# Side-chain requirements for a minibinder against a HAD hydrolase

A phenylalanine on a strand of the target, a HAD hydrolase of family IA, variant 3, marked the binding site, where both main helices of an 83-residue minibinder met its ring. A tyrosine and a glutamate lay on surrounding loops.

Target sequence: MGKKFFDEIELFLFDMDGLLFDTETIYVEYGREIAEKMGYTITKDVVEKTTGVTNDKARILFKEALGQDFPYDEMMGTVKDHIMEKAEKGEVPLKLGALELLEFLKKNNKQMILATSSDLDMAETLTKGKDIKKYFSHFVTAEDVTHGKPDPEVFLIGVEKAGTSPEKTVVFEDSFNGIRAAHAAGTFPIMVPDKLKPTEEIKKLVYKKFDNLLEVLDYFEGK

Starting binder sequence: SEREKEIEARKEELEEELEEIINGFFFEFLEAIKKLRKEKGAKNSKGLSKKDFAEYLKIRSKALAKVHPEFDKFDAAVAKLRQ

A model of the two together, with the target as the first chain:
């Protein structure tokens, strides 16, 4: 069905957390566990607001929701150390269809760039642990941006690095803030939800939504 | 079964019709953007001002607004085949 659309696209920008890797499950579940041991409850609303934003912005949002005394840095440091340990061992799962889609795009000579709110060290460790770093011509990470999602900066940097244009670029994202960023960048957002279903706002911003990356692959193959 | 094969054949016909419609809107969009870039002297994305990029975003939003109902019509037609 999407074969001719696919033929016109030159660049595929990939979010990392909750899109390629099942890291959002670890962040949410272990983060809540750590916060509870500290005497705090993280609500679903807080999770929604903080998904896909920079660490600095997330700190502000968590403290606004849970109080200025909330030990965000201690919690996040513990969660990040846990994820890094798993990533070093190759134990953070890929999302369904991730490898198949990466192989398909490589076979079709498409440029791919990782565009993430995570730092470079995490992105390299995760992608090396699953031997998928080789698919990406560039990484755009937290160190490269001044403003995090929903600001379009991370995706516009990716477009510039690829030497192409937003109208020839697809962004794969699972988060509302990531979709807002991709839309504001002028790219074609494709949403593959992880934890949150799209709202009516988000549905208007995406090109198309799929339940997993295998469905994306089928769409591009014309299946 | 024969009925399952009939449903899949009808679904494939609907998919081809949808693909033709969506590609038509997409190519119209690409032509509109080529015209905008030419009118503004911008050969790539770096050449568009903030004002001209806002115009680009309006053109893209209009294209998405045409595409979404066609996806909805397809989904409804496929669902009707299974009744």
């Amino acid at each position: 069905m999407g074969k001719k659309f696919f033929d016109e696209i030159e660049l595929f920008l990939f979010d990392m957390d909750g899109l390629l890797f099942d890291t959002e499950t670890i962040y949410v579940e272990y983060g809540r566990e750590i916060a509870e041991k500290m005497g705090y409850t993280i609500t679903k609303d807080v999770v929604e607001k903080t998904t896909g934003v920079t660490n600095d912005k997330a700190r502000i949002l968590f403290k606004e929701a849970l109080g200025q005394d909330f030990p965000y840095d201690e919690m996040m440091g513990t969660v990040k150390d846990h994820i890094m340990e798993k990533a070093e061992k190759g134990e953070v799962p890929l999302k369904l269809g991730a490898l198949e889609l990466l192989e398909f795009l490589k076979k079709n000579n498409k440029q791919m760039i990782l565009a993430t709110s995570s730092d470079l060290d995490m992105a390299e460790t995760l992608t090396k642990g699953k031997d998928i770093k080789k698919y990406f011509s560039h990484f755009v990470t937290a160190e490269d941006v001044t403003h995090g999602k929903p600001d379009p900066e991370v995706f516009l940097i990716g477009v510039e690095k690829a030497g192409t244009s937003p109208e020839k670029t697809v962004v794969f994202e699972d988060s509302f803030n990531g979709i807002r960023a991709a839309h504001a960048a002028g790219t074609f957002p494709i949403m593959v939800p992880d934890k949150l279903k799209p709202t009516e706002e988000i549905k208007k911003l995406v090109y198309k939504k799929f339940d997993n990356l295998l469905e994306v692959l089928d769409y591009f193959e014309g299946k | 079964s024969e009925r399952e094969k009939e449903i899949e054949a009808r679904k494939e016909e609907l998919e081809e019709e949808l693909e033709e419609i969506i590609n038509g809107f997409f190519f119209e969009f690409l032509e509109a953007i080529k015209k905008l870039r030419k009118e503004k002297g911008a050969k790539n994305s770096k050449g568009l001002s903030k004002k001209d990029f806002a115009e680009y975003l309006k053109i893209r939003s209009k294209a998405l607004a045409k595409v979404h109902p066609e996806f909805d019509k397809f989904d409804a037609a496929v669902a009707k085949l299974r009744q």

All structures and changes in binding described here were predicted by computation, and none was observed experimentally. Each mutant was built on, and compared with, the best design up to that point, termed the template.

## 1. Phe53 to Met and Tyr56 to Ser

Both replacements lay in the binder's second helix, where Phe53 rested on target Ala185. Tyr56 touched target Pro166, Glu167 and Gly186 and hydrogen-bonded to the backbone of the latter two. Carrying the pair, the modelled complex appeared less stable than the template.

Met53 only grazed the target, Ser56 made no lasting contact, and binder Arg60 lost its hydrogen bond to target Gly186. Serine was probably too short to reach, although the methionine may also have contributed.

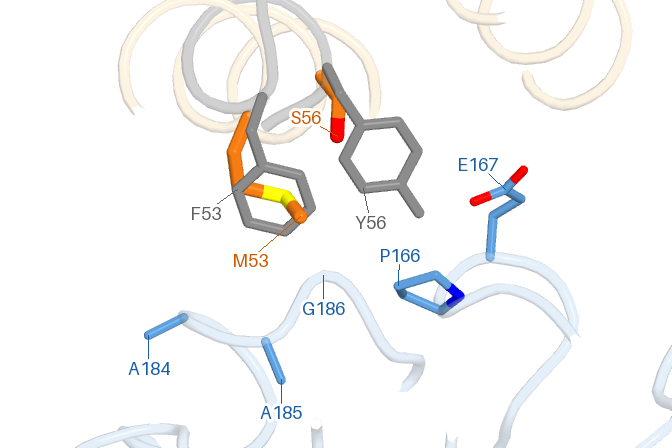
Tyr56 to Ser and Phe53 to Met near target Glu167, Ala185 and Gly186, with old side chains gray, new ones orange and target residues blue. These views use one predicted model apiece and draw its polar contacts as dashes; the text goes by what most predictions agree on, which may be fewer bonds.

## 2. Phe53 to Tyr and Phe71 to Gln

This mutant altered binder Phe53, on target Ala185, together with Phe71, which lay further along the second helix against target Tyr207 and Lys208. Once the replacements were introduced, the predicted interaction weakened greatly.

The binder could not be placed reliably. An added hydroxyl at 53 or the loss of the ring at 71 might each have been responsible.

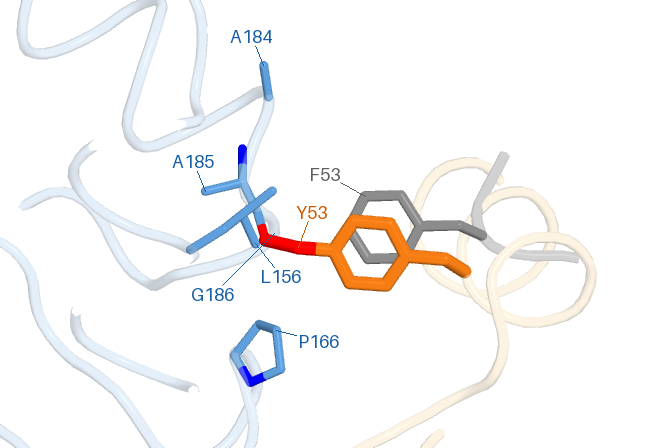
Phe53 to Tyr beside target Pro166, Ala184 and Ala185.

## 3. Arg37 to Lys and Phe71 to Leu

Arg37, in the binder's first helix, formed a salt bridge with target Glu167, while Phe71 leaned on target Tyr207 and Lys208. With lysine and leucine in their places, computed binding got far worse.

No dependable structure emerged. Since lysine preserved the charge, suspicion fell on the loss of Phe71, which this mutant shared with the previous one.

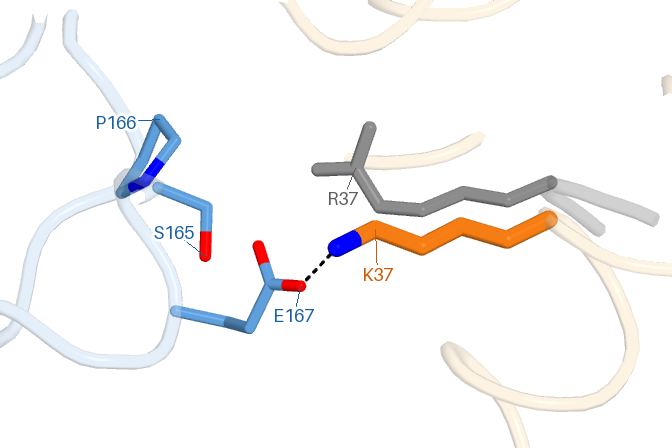
Arg37 to Lys near target Ser165, Pro166 and Glu167.

## 4. Phe26 to Tyr and Tyr56 to Phe

A hydroxyl was added to first-helix Phe26, which sat against target Phe5, Glu8 and Phe188, and removed from binder Tyr56, which bonded to the target backbone. Predicted binding after these replacements was much worse than that of the template.

The bound arrangement was uncertain. Burial of a polar group at 26 and lost hydrogen bonding at 56 were both plausible causes.

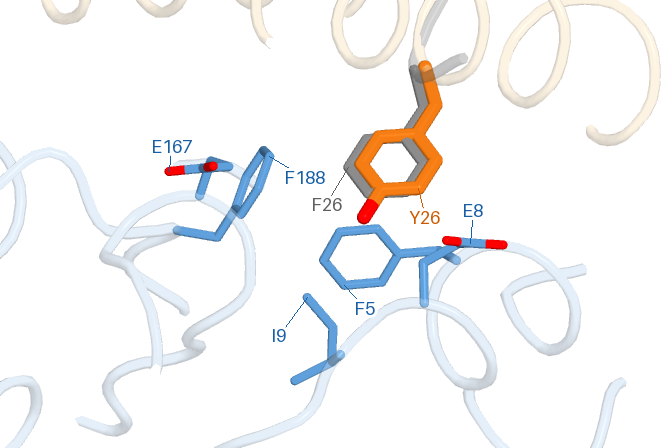
Phe26 to Tyr among target Phe5, Glu8 and Phe188.

## 5. Ser45 to Lys and Tyr56 to Ser

Ser45, in the binder's connecting loop, touched target Pro166, as did Tyr56. Swapped into the template, lysine and serine were predicted to impair binding.

Lys45 lay against target Gly163, Ser56 again held no contact, and the bond from binder Arg60 to target Gly186 again disappeared. The resemblance to the first mutant implicated the missing tyrosine without isolating it.

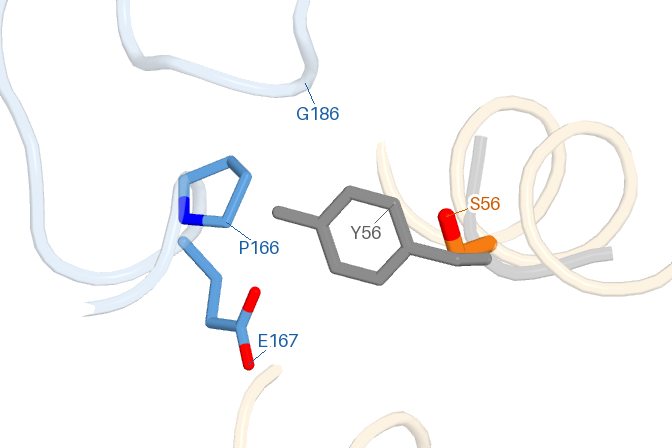
Tyr56 to Ser facing target Pro166, Glu167 and Gly186.

## 6. Glu19 to Ile and His68 to Trp

First-helix Glu19 contacted target Met1, while second-helix His68 touched target Lys204 and hydrogen-bonded to the backbone of Val206. The computed effect of replacing both was strongly negative, and the starting design remained the template.

Without a trustworthy structure, the cause stayed open. Tryptophan may have been too bulky to reproduce the histidine's approach to the backbone.

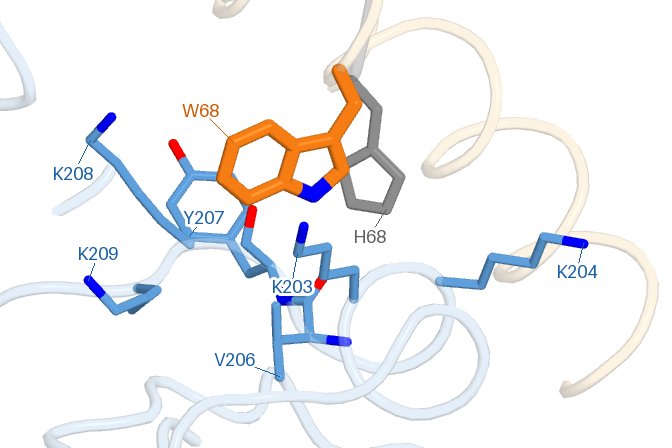
His68 to Trp, overlaid on the earlier design's pose, near target Lys204, Val206 and Tyr207.

## 7. Phe27 to Asp and Leu64 to Phe

First-helix Phe27 lay against target Glu8, and second-helix Leu64 against target Phe188 and Tyr207. Carrying these replacements, the modelled complex appeared more stable, and the mutant became the template.

Asp27 formed a salt bridge with target Lys4. Phe64 kept the leucine's partners and also reached target Pro189, Leu205 and Val206, while binder His68 gained a bond to the backbone of target Tyr207. Better charge pairing, fuller hydrophobic packing or both apparently outweighed contacts lost by binder Phe26 and Tyr56.

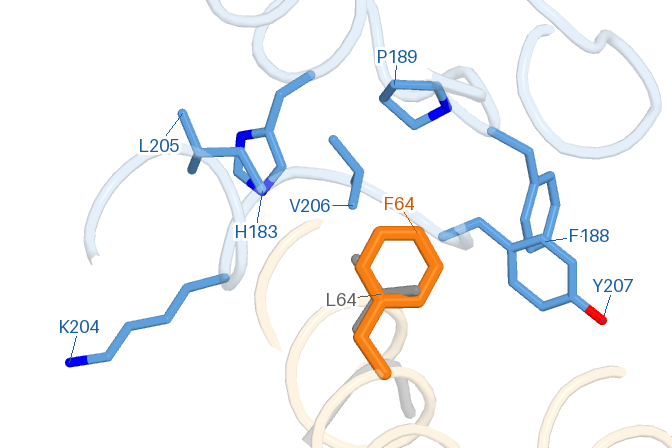
Leu64 to Phe among target Phe188, Pro189, Leu205, Val206 and Tyr207.

## 8. Arg37 to Lys

Binder Arg37, the salt-bridge partner of target Glu167, was now replaced alone. Once lysine was introduced, the predicted interaction persisted essentially unaltered, and the template kept its arginine.

Lys37 formed the same bridge, so either cation seemed adequate. This strengthened the case against Phe71 to Leu in the third mutant, although the template had since changed.

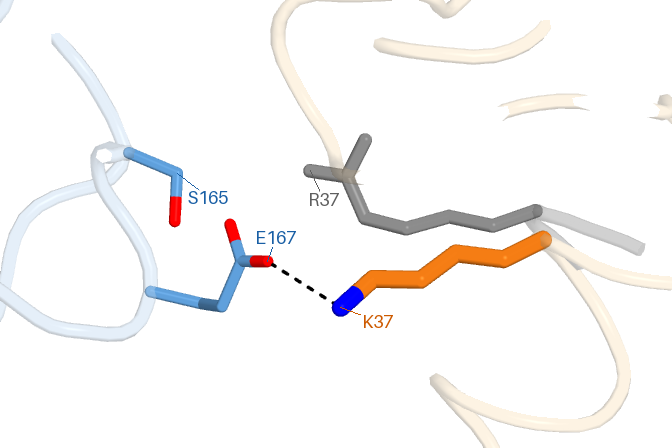
Arg37 to Lys beside target Ser165 and Glu167.

## 9. Phe64 to Gln and Val67 to Leu

Binder Phe64 occupied the hydrophobic patch around target Phe188 and Tyr207, and Val67, a helical turn away, also touched Tyr207. When it came to this pair of replacements, computed binding got worse.

Gln64 hydrogen-bonded to the backbone of target Leu205 but packed only against Tyr207, which Leu67 also still touched. The new bond probably failed to repay the lost nonpolar contact, though a cost from the larger residue at 67 could not be excluded.

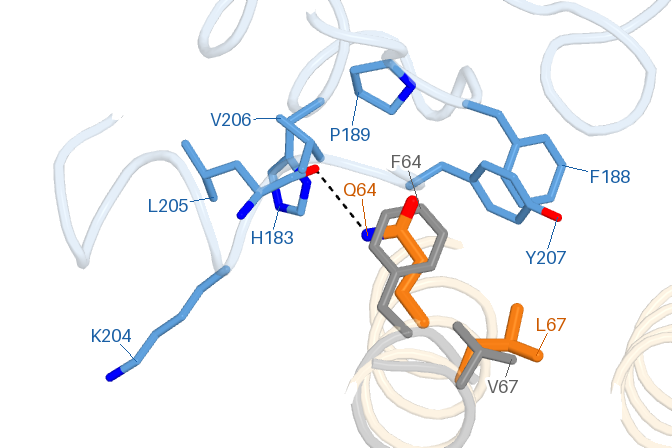
Phe64 to Gln and Val67 to Leu near target Phe188, Leu205 and Tyr207.

## 10. Ala63 to Phe

Ala63, in the binder's second helix, had no persistent contact with the target. Predicted binding after its replacement was better than that of the template, and Phe63 was carried forward.

The new ring lay against target Phe188 and Tyr207. The gain belonged to this replacement alone, and most likely came from covering aromatic surface that a methyl group could not reach.

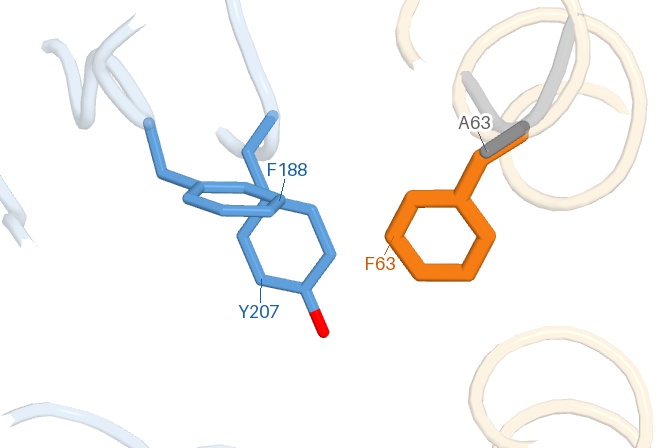
Ala63 to Phe beside target Phe188 and Tyr207.

## 11. Phe64 to Leu

Binder Phe64, which touched target Phe188, Pro189 and Leu205 through Tyr207, was returned to leucine. Swapped into the template, this change did not appreciably alter modelled binding, and Phe64 was retained.

Leu64 reached only Phe188 and Tyr207, so the ring's wider contacts seemed dispensable here. Binder Phe63 may have compensated, or Asp27 may have supplied much of the seventh mutant's gain.

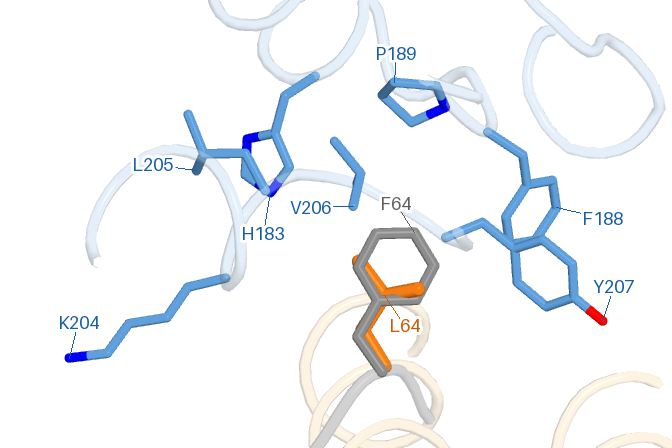
Phe64 to Leu among target Phe188, Pro189 and Tyr207.

## 12. Arg37 to Phe and Ser61 to Asp

Binder Arg37 paired with target Glu167, whereas Ser61, in the second helix, merely brushed target His183. The predicted effect of the two replacements was positive, and both entered the template.

Asp61 packed against His183 and hydrogen-bonded to it, while Phe37 lay along Glu167. In the binder's loop, Asn44 now met target Ser165, and the Ser45 backbone bonded to Glu167. The salt bridge was evidently not essential, but the gain could have come from either replacement or from the accompanying loop contacts.

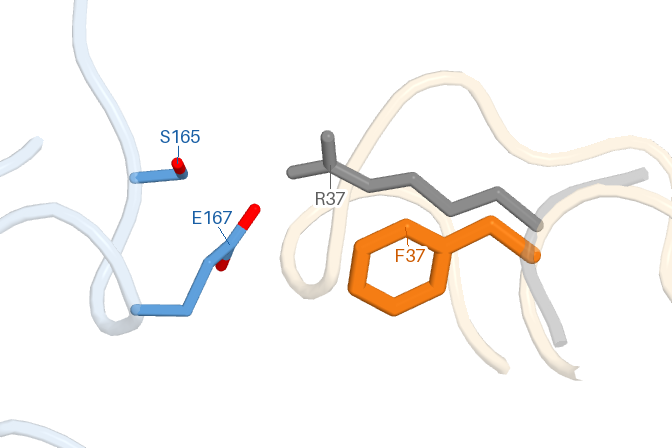
Arg37 to Phe next to target Ser165 and Glu167.

## 13. Tyr56 to Thr and Arg60 to Leu

Binder Tyr56 hydrogen-bonded to the backbone of target Gly186. Arg60, a turn along the helix, bonded to the backbone of target His183 and Thr187 and to the histidine's side chain. With threonine and leucine, the modelled complex appeared less stable than the template.

Thr56 lost touch with the target, and Leu60 rested on target Gly186 and Phe188 without hydrogen bonds. Nonpolar packing was probably a poor substitute where the target offered backbone groups for bonding.

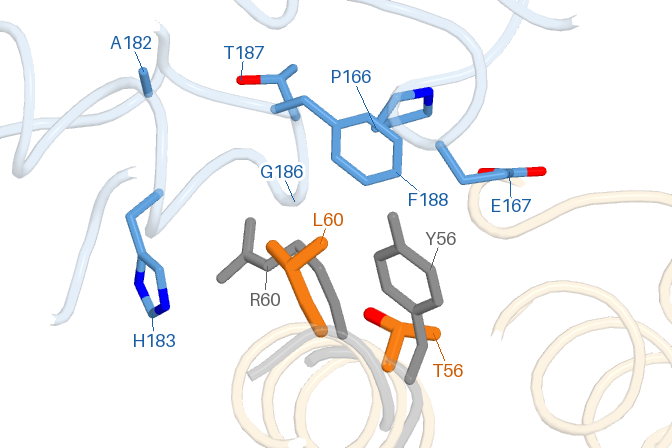
Arg60 to Leu and Tyr56 to Thr near target His183, Gly186, Thr187 and Phe188.

## 14. Ser45 to Pro

In the binder's loop, Ser45 bonded to target Glu167 through both backbone and side chain. Once proline was introduced, the computed interaction remained much the same, and serine was kept.

Pro45, unable to donate either bond, packed against target Pro166 and Glu167, while binder Phe37 and Phe53 lost contacts. The new packing may have offset these losses, but the contacts did not clearly explain the tie.

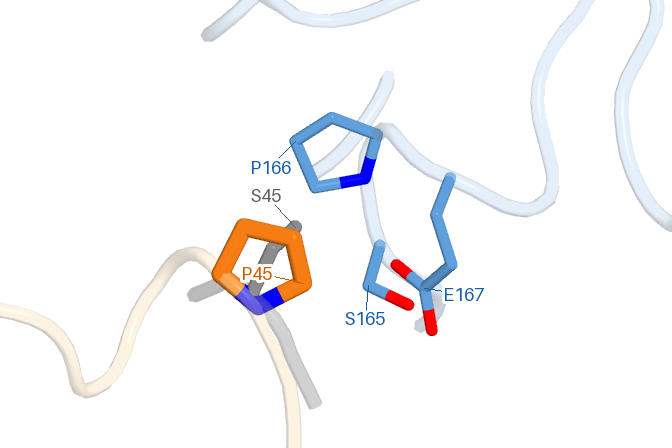
Ser45 to Pro beside target Ser165, Pro166 and Glu167.

## 15. Asp27 to Glu and Asn44 to His

Binder Asp27 formed a salt bridge with target Lys4, and Asn44 touched target Ser165. With these replacements, predicted binding stayed about where it was, and neither was adopted.

Glu27 preserved the bridge and also packed against Lys4, while His44 still met Ser165. Both positions seemed to tolerate a larger residue that kept the same partner.

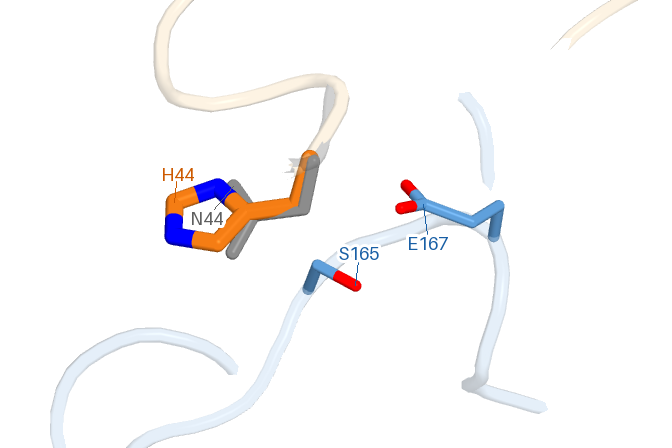
Asn44 to His near target Ser165 and Glu167.

## The best design and the preferences of the site

The twelfth mutant was the best overall, with predicted binding far better than that of the start and a confidently modelled interface. It carried Phe27 to Asp, Arg37 to Phe, Ser61 to Asp, Ala63 to Phe and Leu64 to Phe.

Final binder sequence: SEREKEIEARKEELEEELEEIINGFFDEFLEAIKKLFKEKGAKNSKGLSKKDFAEYLKIRDKFFAKVHPEFDKFDAAVAKLRQ

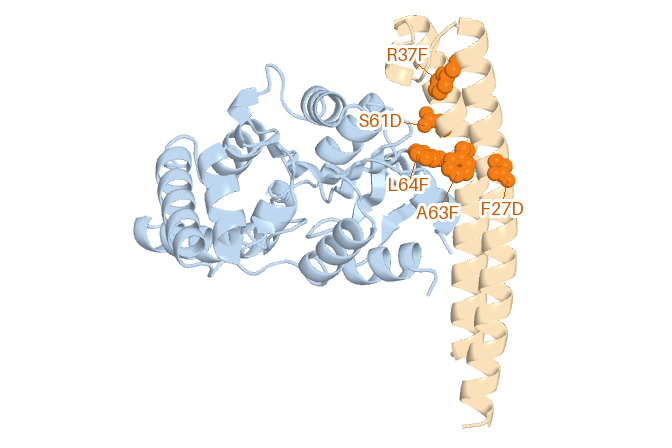
The final complex, with the target pale blue, the binder pale orange and side chains differing from the start as orange spheres.

The predictions favored hydrophobic cover over target Phe188 and Tyr207, with phenylalanine at binder position 63, phenylalanine or leucine at 64, and probably phenylalanine at 71. Beside this patch they favored Tyr56 and Arg60, long side chains able to hydrogen-bond to the target backbone between His183 and Thr187. Acidic residues at 27, facing target Lys4, and at 61, facing His183, were favored along with Phe37 against Glu167, although each gain came from a paired replacement. Binder loop positions 44 and 45 accepted some variation.

The predictions disfavored mutants that shortened binder residue 56, removed Arg60 or Phe71, or placed glutamine at 64, tyrosine at 26 or tryptophan at 68. Each of these came with a second replacement, so the warnings best supported were those that recurred, against losing Tyr56 or Phe71.